# Mutating a nanobody against the phosphocarrier protein HPr

The target was HPr from a Deltaproteobacteria bacterium, a small phosphocarrier protein of the bacterial phosphotransferase system.

Target sequence: MIVEETFEIVNEKGMHARAAGKVVALAKQFESEIYLIKDGNAVDAKSILEMMTLAAAKGSKVTVRAEGRDAQTAVAAIGAVIEDKFGEEA

The binder was a nanobody, with this starting sequence: EVQLVESGGGLVQTGDSLRLSCAASGSIFSNRTMAWFRQAPGKQRELVARVNSGSVAYYADFAKVRFTISRDTAKQTVYLQMSSLRPEDTAVYYCAVVADARVYWGQGTQVTVSS

Structure prediction before any mutation:
């Protein structure tokens, strides 16, 4: 099963190192292969090294794509972290 | 710690309405997206709806017309109003929130829709 949804980065600092770390830790809980895609560049959501290269600032559109048995849960969960500003207040 | 308790499930007939509730505990409720998922026997768990801290909702296609998600921050509760229920809506319905790099699930509430 392949599930894909696009989210907007809404926190002031964007997808910086700490935010990326939260996504990686969450993504590793899922069986599905998971990628974040920005401007045609796809990174493995389970690789902190790849995630650090994404450089998604506030206002950026990022597509979360998952492939596997838990793909719907994976996309929804990662999207929630993005919409919840990676736990940041602003 | 995060605790989620679903309620409101039961046995109903085709065409009935049902309101599910999810009471959340802990300090994270007001600033987190809350979601409803469902799982029918032998199927994968699927998103029904989610609502962010600003009360903006997203619905799966099958839910857009018949279901409404809402939240009451004062009561730390999220709701799923289900209308025009069909036998294919039969499932365990789970409340969920993402915190601490993990998904927290309630125990689920059974909804059974008979013909």
């Amino acid at each position: 099963m392949i599930v894909e949804e696009t989210f907007e980065i809404v926190n002031e600092k964007g997808m910086h190192a700490r935010a990326a770390g939260k996504v990686v830790a969450l993504a590793k809980q899922f069986e599905s292969e998971i990628y974040l895609i920005k401007d045609g560049n796809a990174v493995d959501a389970k690789s902190i090294l790849e995630m650090m290269t994404l450089a998604a600032a506030k206002g950026s559109k990022v597509t979360v794509r998952a492939e596997g048995r838990d793909a719907q849960t994976a996309v929804a969960a990662i999207g929630a972290v993005i919409e919840d500003k990676f736990g940041e207040e602003a | 710690e995060v605790q989620l308790v679903e309620s409101g499930g039961g046995l109903v007939q085709t065409g009935d309405s049902l309101r599910l509730s999810c009471a959340a505990s802990g300090s994270i409720f007001s600033n987190r997206t809350m979601a409803w998922f469902r799982q029918a026997p032998g199927k994968q768990r699927e998103l029904v709806a989610r609502v962010n801290s600003g009360s903006v909702a997203y619905y799966a296609d099958f839910a857009k017309v018949r279901f409404t998600i809402s939240r009451d921050t004062a009561k730390q509760t999220v709701y799923l109003q289900m209308s025009s229920l069909r036998p294919e809506d039969t499932a365990v319905y789970y409340c969920a929130v993402v915190a601490d790099a993990r998904v927290y699930w309630g125990q689920g509430t059974q909804v059974t829709v008979s013909s």

The site spanned two helical stretches of HPr, Lys22 to Gln29 and Gln72 to Asp84, together with Glu5 and Phe7 on a strand and Phe30 and Arg69 in loops. Both chains are numbered sequentially, without an antibody numbering scheme. All structures and effects on binding were computed, and none was tested experimentally.

Each step mutated the incumbent, the best design up to that point, and was compared with it. Mutations always refer to the nanobody.

## Step 1: T33R/V98Y/A101M

T33R/V98Y/A101M was expected to weaken binding greatly, and the starting design stayed. In that design, Thr33 of CDR1 lay against target Ala80 and hydrogen-bonded to Asp84. In CDR3, Val98 rested on target Leu26, Ala77 and Val81, and Ala101 on Ala25. The variant could not be placed reliably. Three larger side chains may have crowded the interface, but their effects could not be separated.

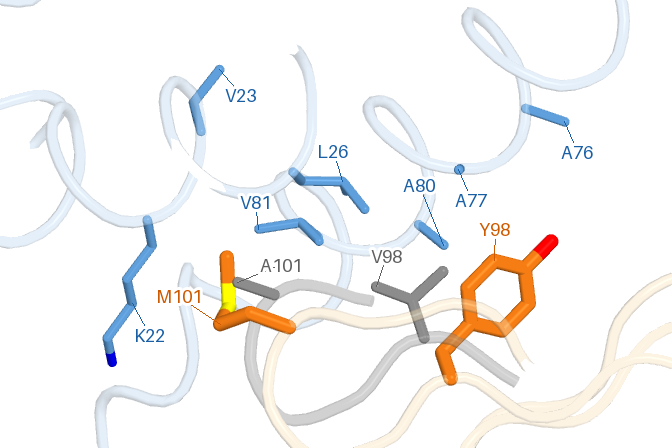
V98Y and A101M near target Lys22, Leu26, Ala77 and Val81, with old side chains in gray, new ones in orange and target residues in blue. Each close-up shows one of several predicted models, with close polar atoms joined by dashes; the text goes by what most predictions agree on, which may be fewer bonds.

## Step 2: Y58V/V103L

For Y58V/V103L, the prediction was a gain in affinity, and it became the incumbent. In CDR2, Tyr58 had leaned on target Glu5, which valine only grazed. In CDR3, Leu103 kept the hydrophobic contact with target Phe30. Nearby, binder Ala101 traded target Ala25 for Lys22 and gained a backbone hydrogen bond to Gln29. A better-seated CDR3 may explain the gain, although neither mutation was tested alone.

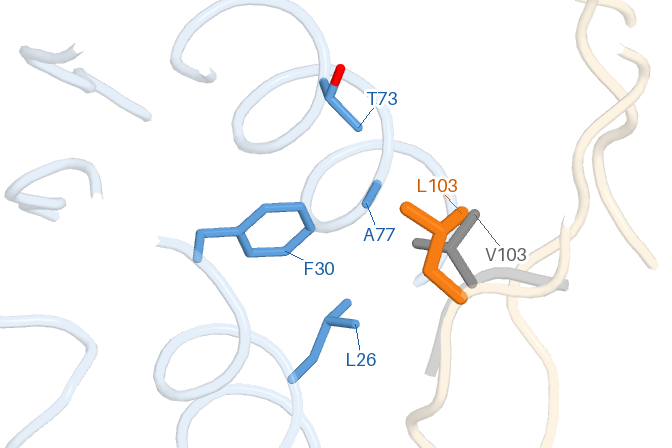
V103L with target Leu26, Phe30, Thr73 and Ala77.

## Step 3: M34V

Introducing M34V gave tighter predicted binding, and it was carried forward. Neither methionine nor valine at this CDR1 position made a lasting contact with HPr, and binder Arg32 loosened its contact with target Asp84. The contacts did not explain the improvement.

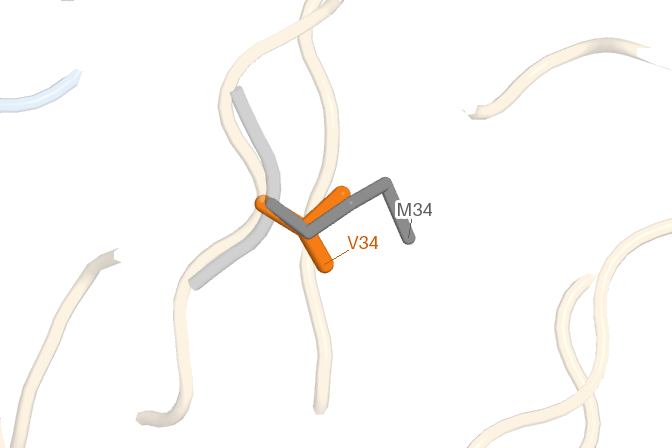
M34V, with no target residue close enough to be drawn.

## Step 4: R50Y/N52P

Versus the incumbent, R50Y/N52P was predicted to be a far weaker binder and was discarded. In CDR2, Arg50 had formed a salt bridge with target Glu5, while Asn52 brushed Glu83. No dependable complex emerged for the variant. Tyrosine removed the positive charge and proline restricted the backbone, and either could have contributed.

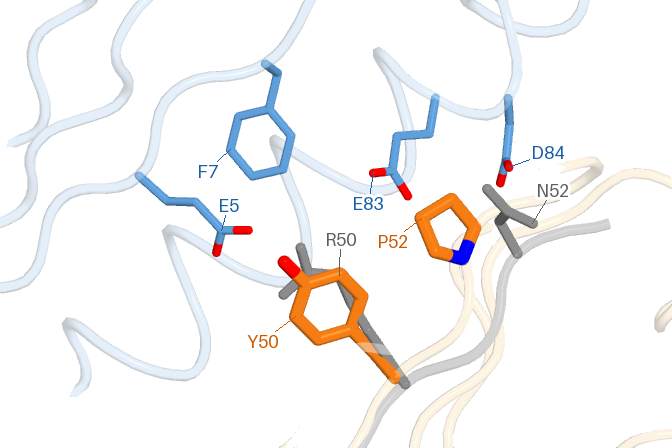
R50Y/N52P laid onto the earlier design's pose, with target Glu5, Phe7, Glu83 and Asp84.

## Step 5: N31K/R32V/A101V

N31K/R32V/A101V was expected to weaken binding and was not kept. CDR1 positions 31 and 32 made only glancing contact with target Asp84 before and after, with Lys31 also grazing Glu89. Binder Val101 retained the contacts with target Lys22 and Gln29 and added Ala25. No lost contact accounted for the decline.

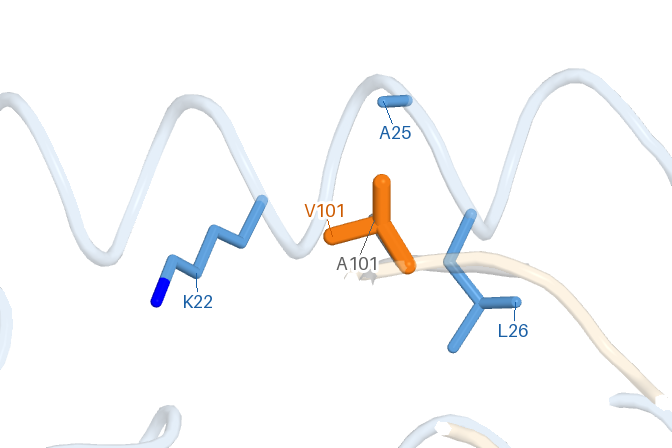
A101V with target Lys22, Ala25 and Leu26.

## Step 6: R50I

The modeled result for R50I was a large loss in affinity, leaving the incumbent in place. Isoleucine could not replace the salt bridge from binder Arg50 to target Glu5, and the variant had no reliable binding mode. This single mutation suggested that the acidic patch suited arginine much better than a branched hydrocarbon.

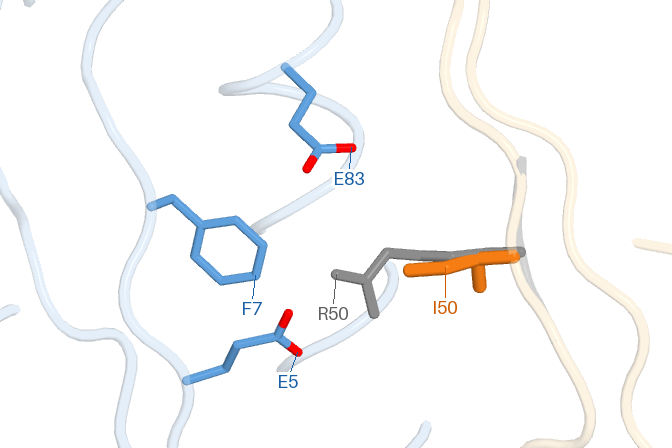
R50I laid onto the earlier design's pose, with target Glu5, Phe7 and Glu83.

## Step 7: R102G

With R102G, predicted binding loosened, and arginine was retained. Both residues at this CDR3 position only skimmed target Leu26 and Gln29, but neighboring Ala101 lost its contact with target Lys22. Glycine may have made the loop too flexible to hold that neighbor in place.

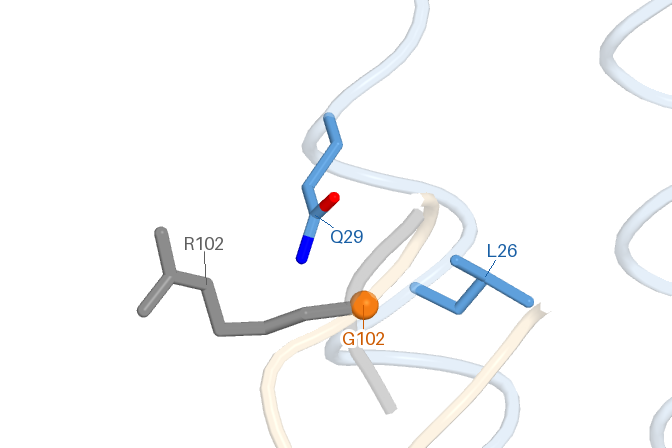
R102G with target Leu26 and Gln29.

## Step 8: N52T

The N52T variant was predicted to be the stronger binder and became the incumbent. Where asparagine had brushed target Glu83, threonine sat firmly against it. Binder Thr33 also gained a hydrogen bond to Glu83, and Arg32 regained its contact with target Asp84. The compact, branched side chain apparently helped settle CDR1 and CDR2 against these acidic residues.

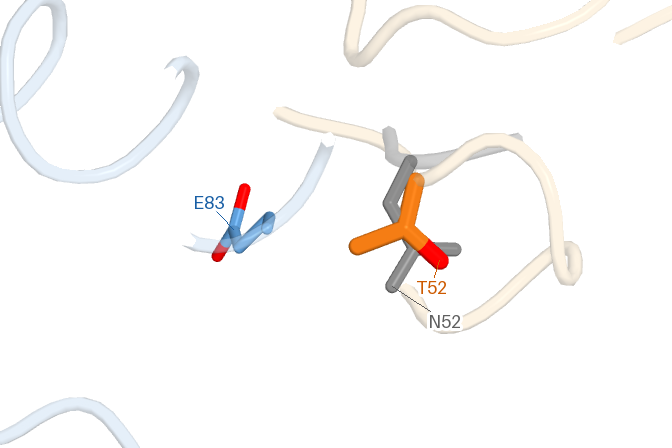
N52T with target Glu83.

## Step 9: V98F/R102L

V98F/R102L was expected to weaken binding sharply and was rejected. Binder Phe98 lay on target Ala76, Ala77 and Ala80, giving up valine's contacts with Leu26 and Val81. Leu102 remained as peripheral as arginine. Binder Ser53 gained a hydrogen bond to target Asp84, but the Arg32–Asp84 contact and Thr33–Glu83 bond disappeared, suggesting a wider shift in the interface.

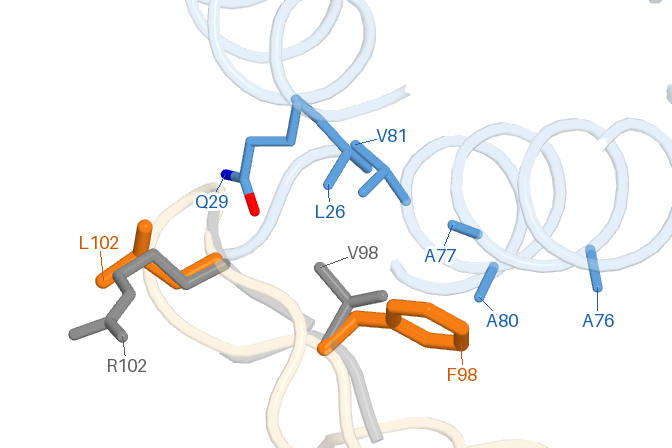
V98F/R102L with target Leu26, Gln29, Ala76, Ala77, Ala80 and Val81.

## Step 10: R32V

The prediction for R32V was a loss in affinity, so arginine stayed. Binder Arg32 had rested against target Asp84, which valine scarcely reached. A long, positive side chain probably suited this acidic edge better. The mutation may also have contributed to the decline in step 5.

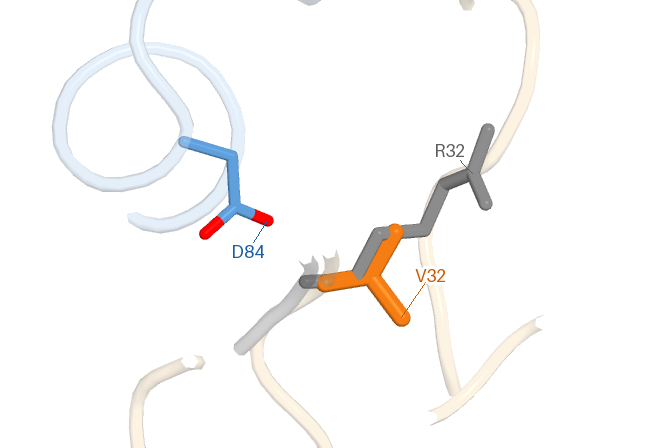
R32V with target Asp84.

## Step 11: V98F

Introducing V98F alone produced much looser modeled binding, and it was dropped. Phenylalanine rested only on target Ala80, leaving Leu26, Ala77 and Val81. The Arg32–Asp84 contact and Thr33–Glu83 bond were again lost. The hydrophobic patch between the helices appeared to fit valine but not an aromatic ring, consistent with steps 1 and 9.

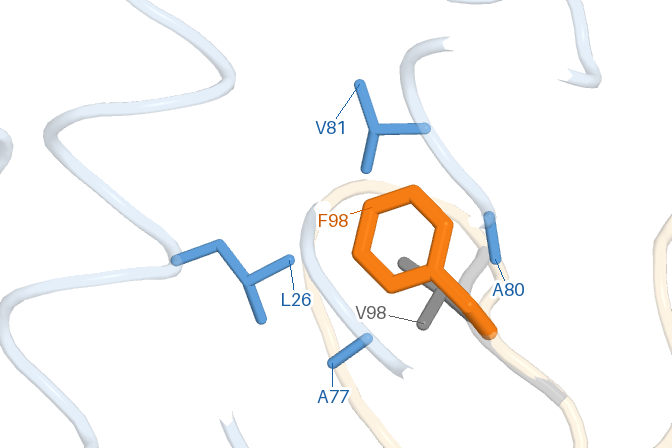
V98F with target Leu26, Ala77, Ala80 and Val81.

## Step 12: R50K

Relative to the incumbent, R50K was predicted to bind far more weakly and was not adopted. Binder Arg50 by now formed salt bridges with target Glu5 and Glu83. Lysine preserved both but no longer lay closely against Glu83, and binder Arg32 lost its hold on Asp84. New hydrogen bonds from binder Gln44 to target Arg69, and from Ser53 to Glu83 and Asp84, did not compensate. Charge alone was evidently insufficient, and arginine's broad, flat guanidinium group probably mattered too.

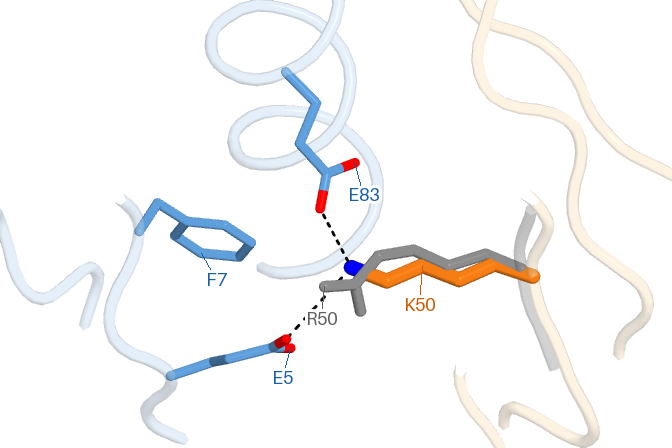
R50K with target Glu5, Phe7 and Glu83.

## Step 13: A101P/R102Y/L103I

A101P/R102Y/L103I was expected to weaken binding substantially, and the incumbent stood. Pro101 kept the backbone hydrogen bond to target Gln29, while the Lys22 contact passed to binder Asp100. Tyr102 settled against Gln29, but Ile103 only grazed target Phe30 and its surroundings, and Arg32 slipped from Asp84. Poorer coverage of Phe30 was one plausible cause among these linked changes.

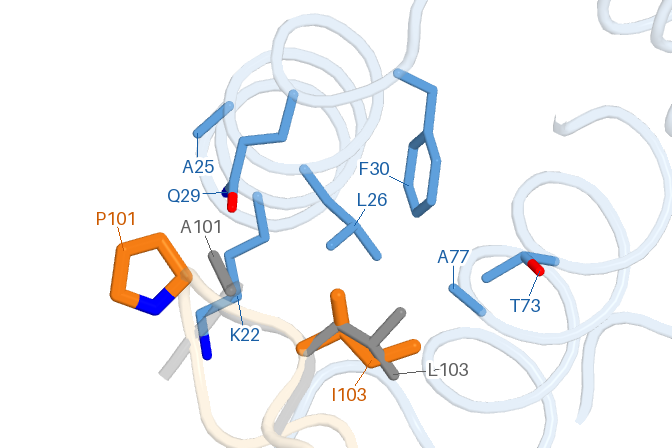
A101P and L103I with target Lys22, Ala25, Leu26, Gln29 and Phe30.

## Step 14: N31G/R102I

For N31G/R102I, the models indicated no real difference in affinity, and the incumbent was retained. Gly31 brushed target Asp84 as asparagine had, and Ile102 grazed Gln29 but no longer Leu26. Both positions seemed peripheral. Together with step 7, this suggested that position 102 could do without arginine, though not with glycine in its place.

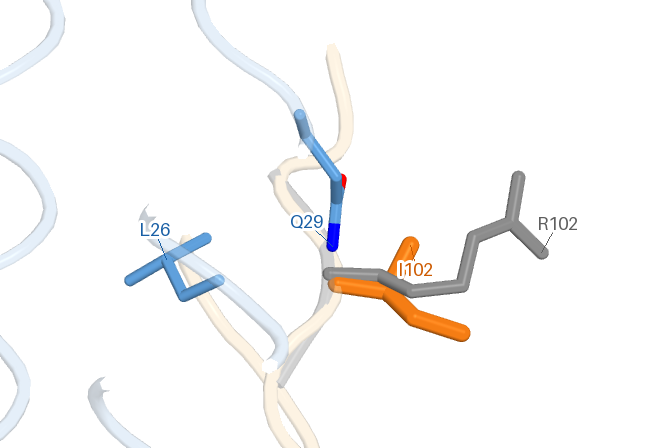
R102I with target Leu26 and Gln29.

## Step 15: R50N

With R50N, predicted binding became far looser, and the mutation was discarded. The variant could not be positioned on HPr with confidence. Asparagine is polar but short and neutral, so it presumably could not stand in for arginine's salt bridges to target Glu5 and Glu83.

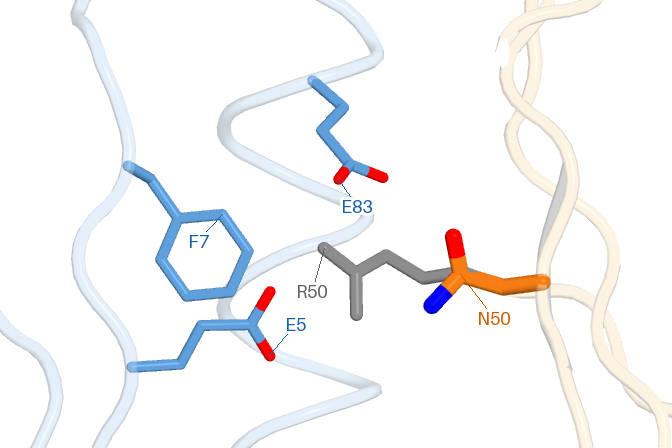
R50N laid onto the earlier design's pose, with target Glu5, Phe7 and Glu83.

## Step 16: T52A

Against the incumbent, T52A was predicted to be a much weaker binder, so threonine stayed. Alanine hardly reached target Glu83, and binder Arg32 lost its contact with Asp84. This partly reversed step 8 and supported the inference that threonine's shape fitted against Glu83.

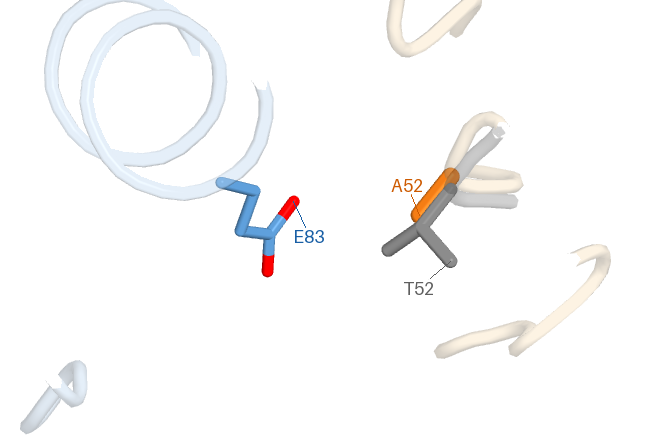
T52A with target Glu83.

## Step 17: S55G/A99V/A101V

S55G/A99V/A101V was expected to improve binding and became the incumbent. Position 55 in CDR2 and position 99 in CDR3 had no persistent target contact before or after. Binder Val101 added target Ala25 while keeping Lys22 and the backbone hydrogen bond to Gln29. Fuller coverage of that helix was a plausible benefit, but A101V was never isolated and had also appeared in the unfavorable step 5.

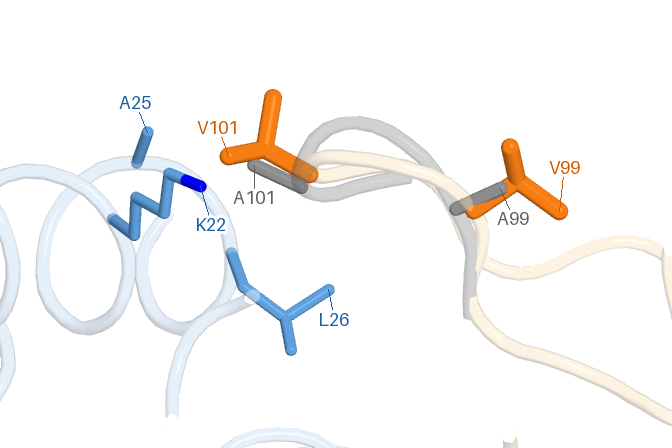
A99V and A101V with target Lys22, Ala25 and Leu26.

## Step 18: R50W/R102Q

The computed outcome for R50W/R102Q was a large loss in affinity, and it was rejected. Trp50 kept arginine's contact with target Phe7 and reached Ala76, Gly79 and Ala80, but forfeited the salt bridges to Glu5 and Glu83. Binder Gln102 gained a hydrogen bond to target Gln29, while the Arg32–Asp84 contact and Thr33–Glu83 bond were lost. Given the earlier single mutations, replacing Arg50 was the likelier cause.

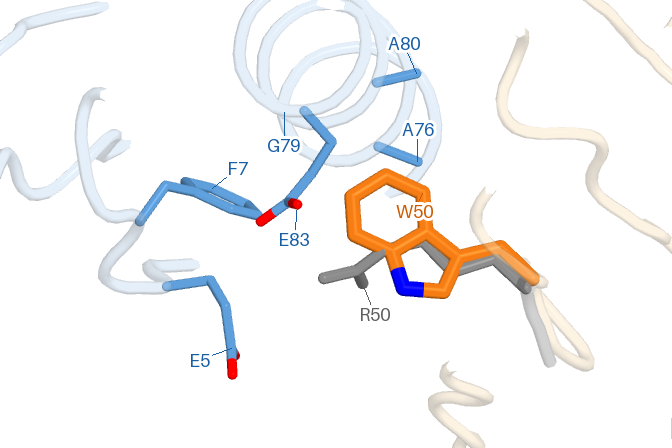
R50W with target Glu5, Phe7, Ala76, Gly79, Ala80 and Glu83.

## The final design

The best design came from step 17 and carried M34V/N52T/S55G/Y58V/A99V/A101V/V103L. It was predicted to bind far better than the start, with a confidently modeled interface.

Final sequence: EVQLVESGGGLVQTGDSLRLSCAASGSIFSNRTVAWFRQAPGKQRELVARVTSGGVAVYADFAKVRFTISRDTAKQTVYLQMSSLRPEDTAVYYCAVVVDVRLYWGQGTQVTVSS

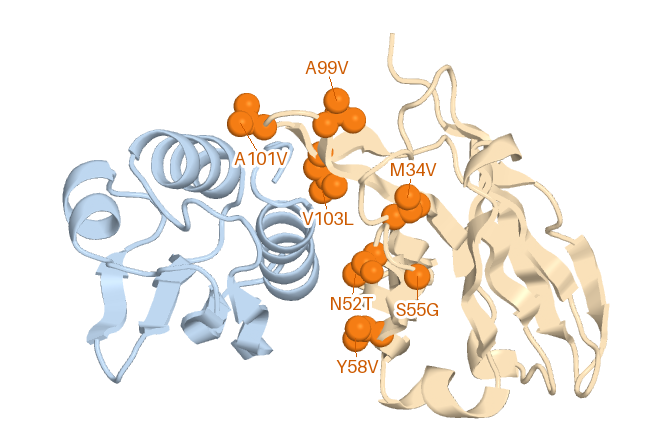
The final complex, with the target in pale blue, the binder in pale orange and side chains that differ from the start as orange spheres.

## What HPr wants from a binder

On the acidic side of the site, the predictions favored binder Arg50 bridging target Glu5 and Glu83 while lying against Phe7. They also favored Thr52 against Glu83 and Arg32 against Asp84, with Thr33 hydrogen-bonding to both acids.

Along the helices, they favored modestly sized aliphatic side chains, chiefly binder Val98 on target Leu26, Ala77 and Val81. Val101 on Lys22 and Ala25, and Leu103 on Phe30, were supported only in combination with other mutations. Framework residues Phe37, Gln44, Leu47 and Trp105 covered the target from Arg69 to Ala76 but were never varied.

The predictions argued against replacing Arg50, even with lysine, and against an aromatic ring at 98, alanine at 52, valine at 32 or glycine at 102. New hydrogen bonds elsewhere did not make up for disturbing Arg50 or Val98.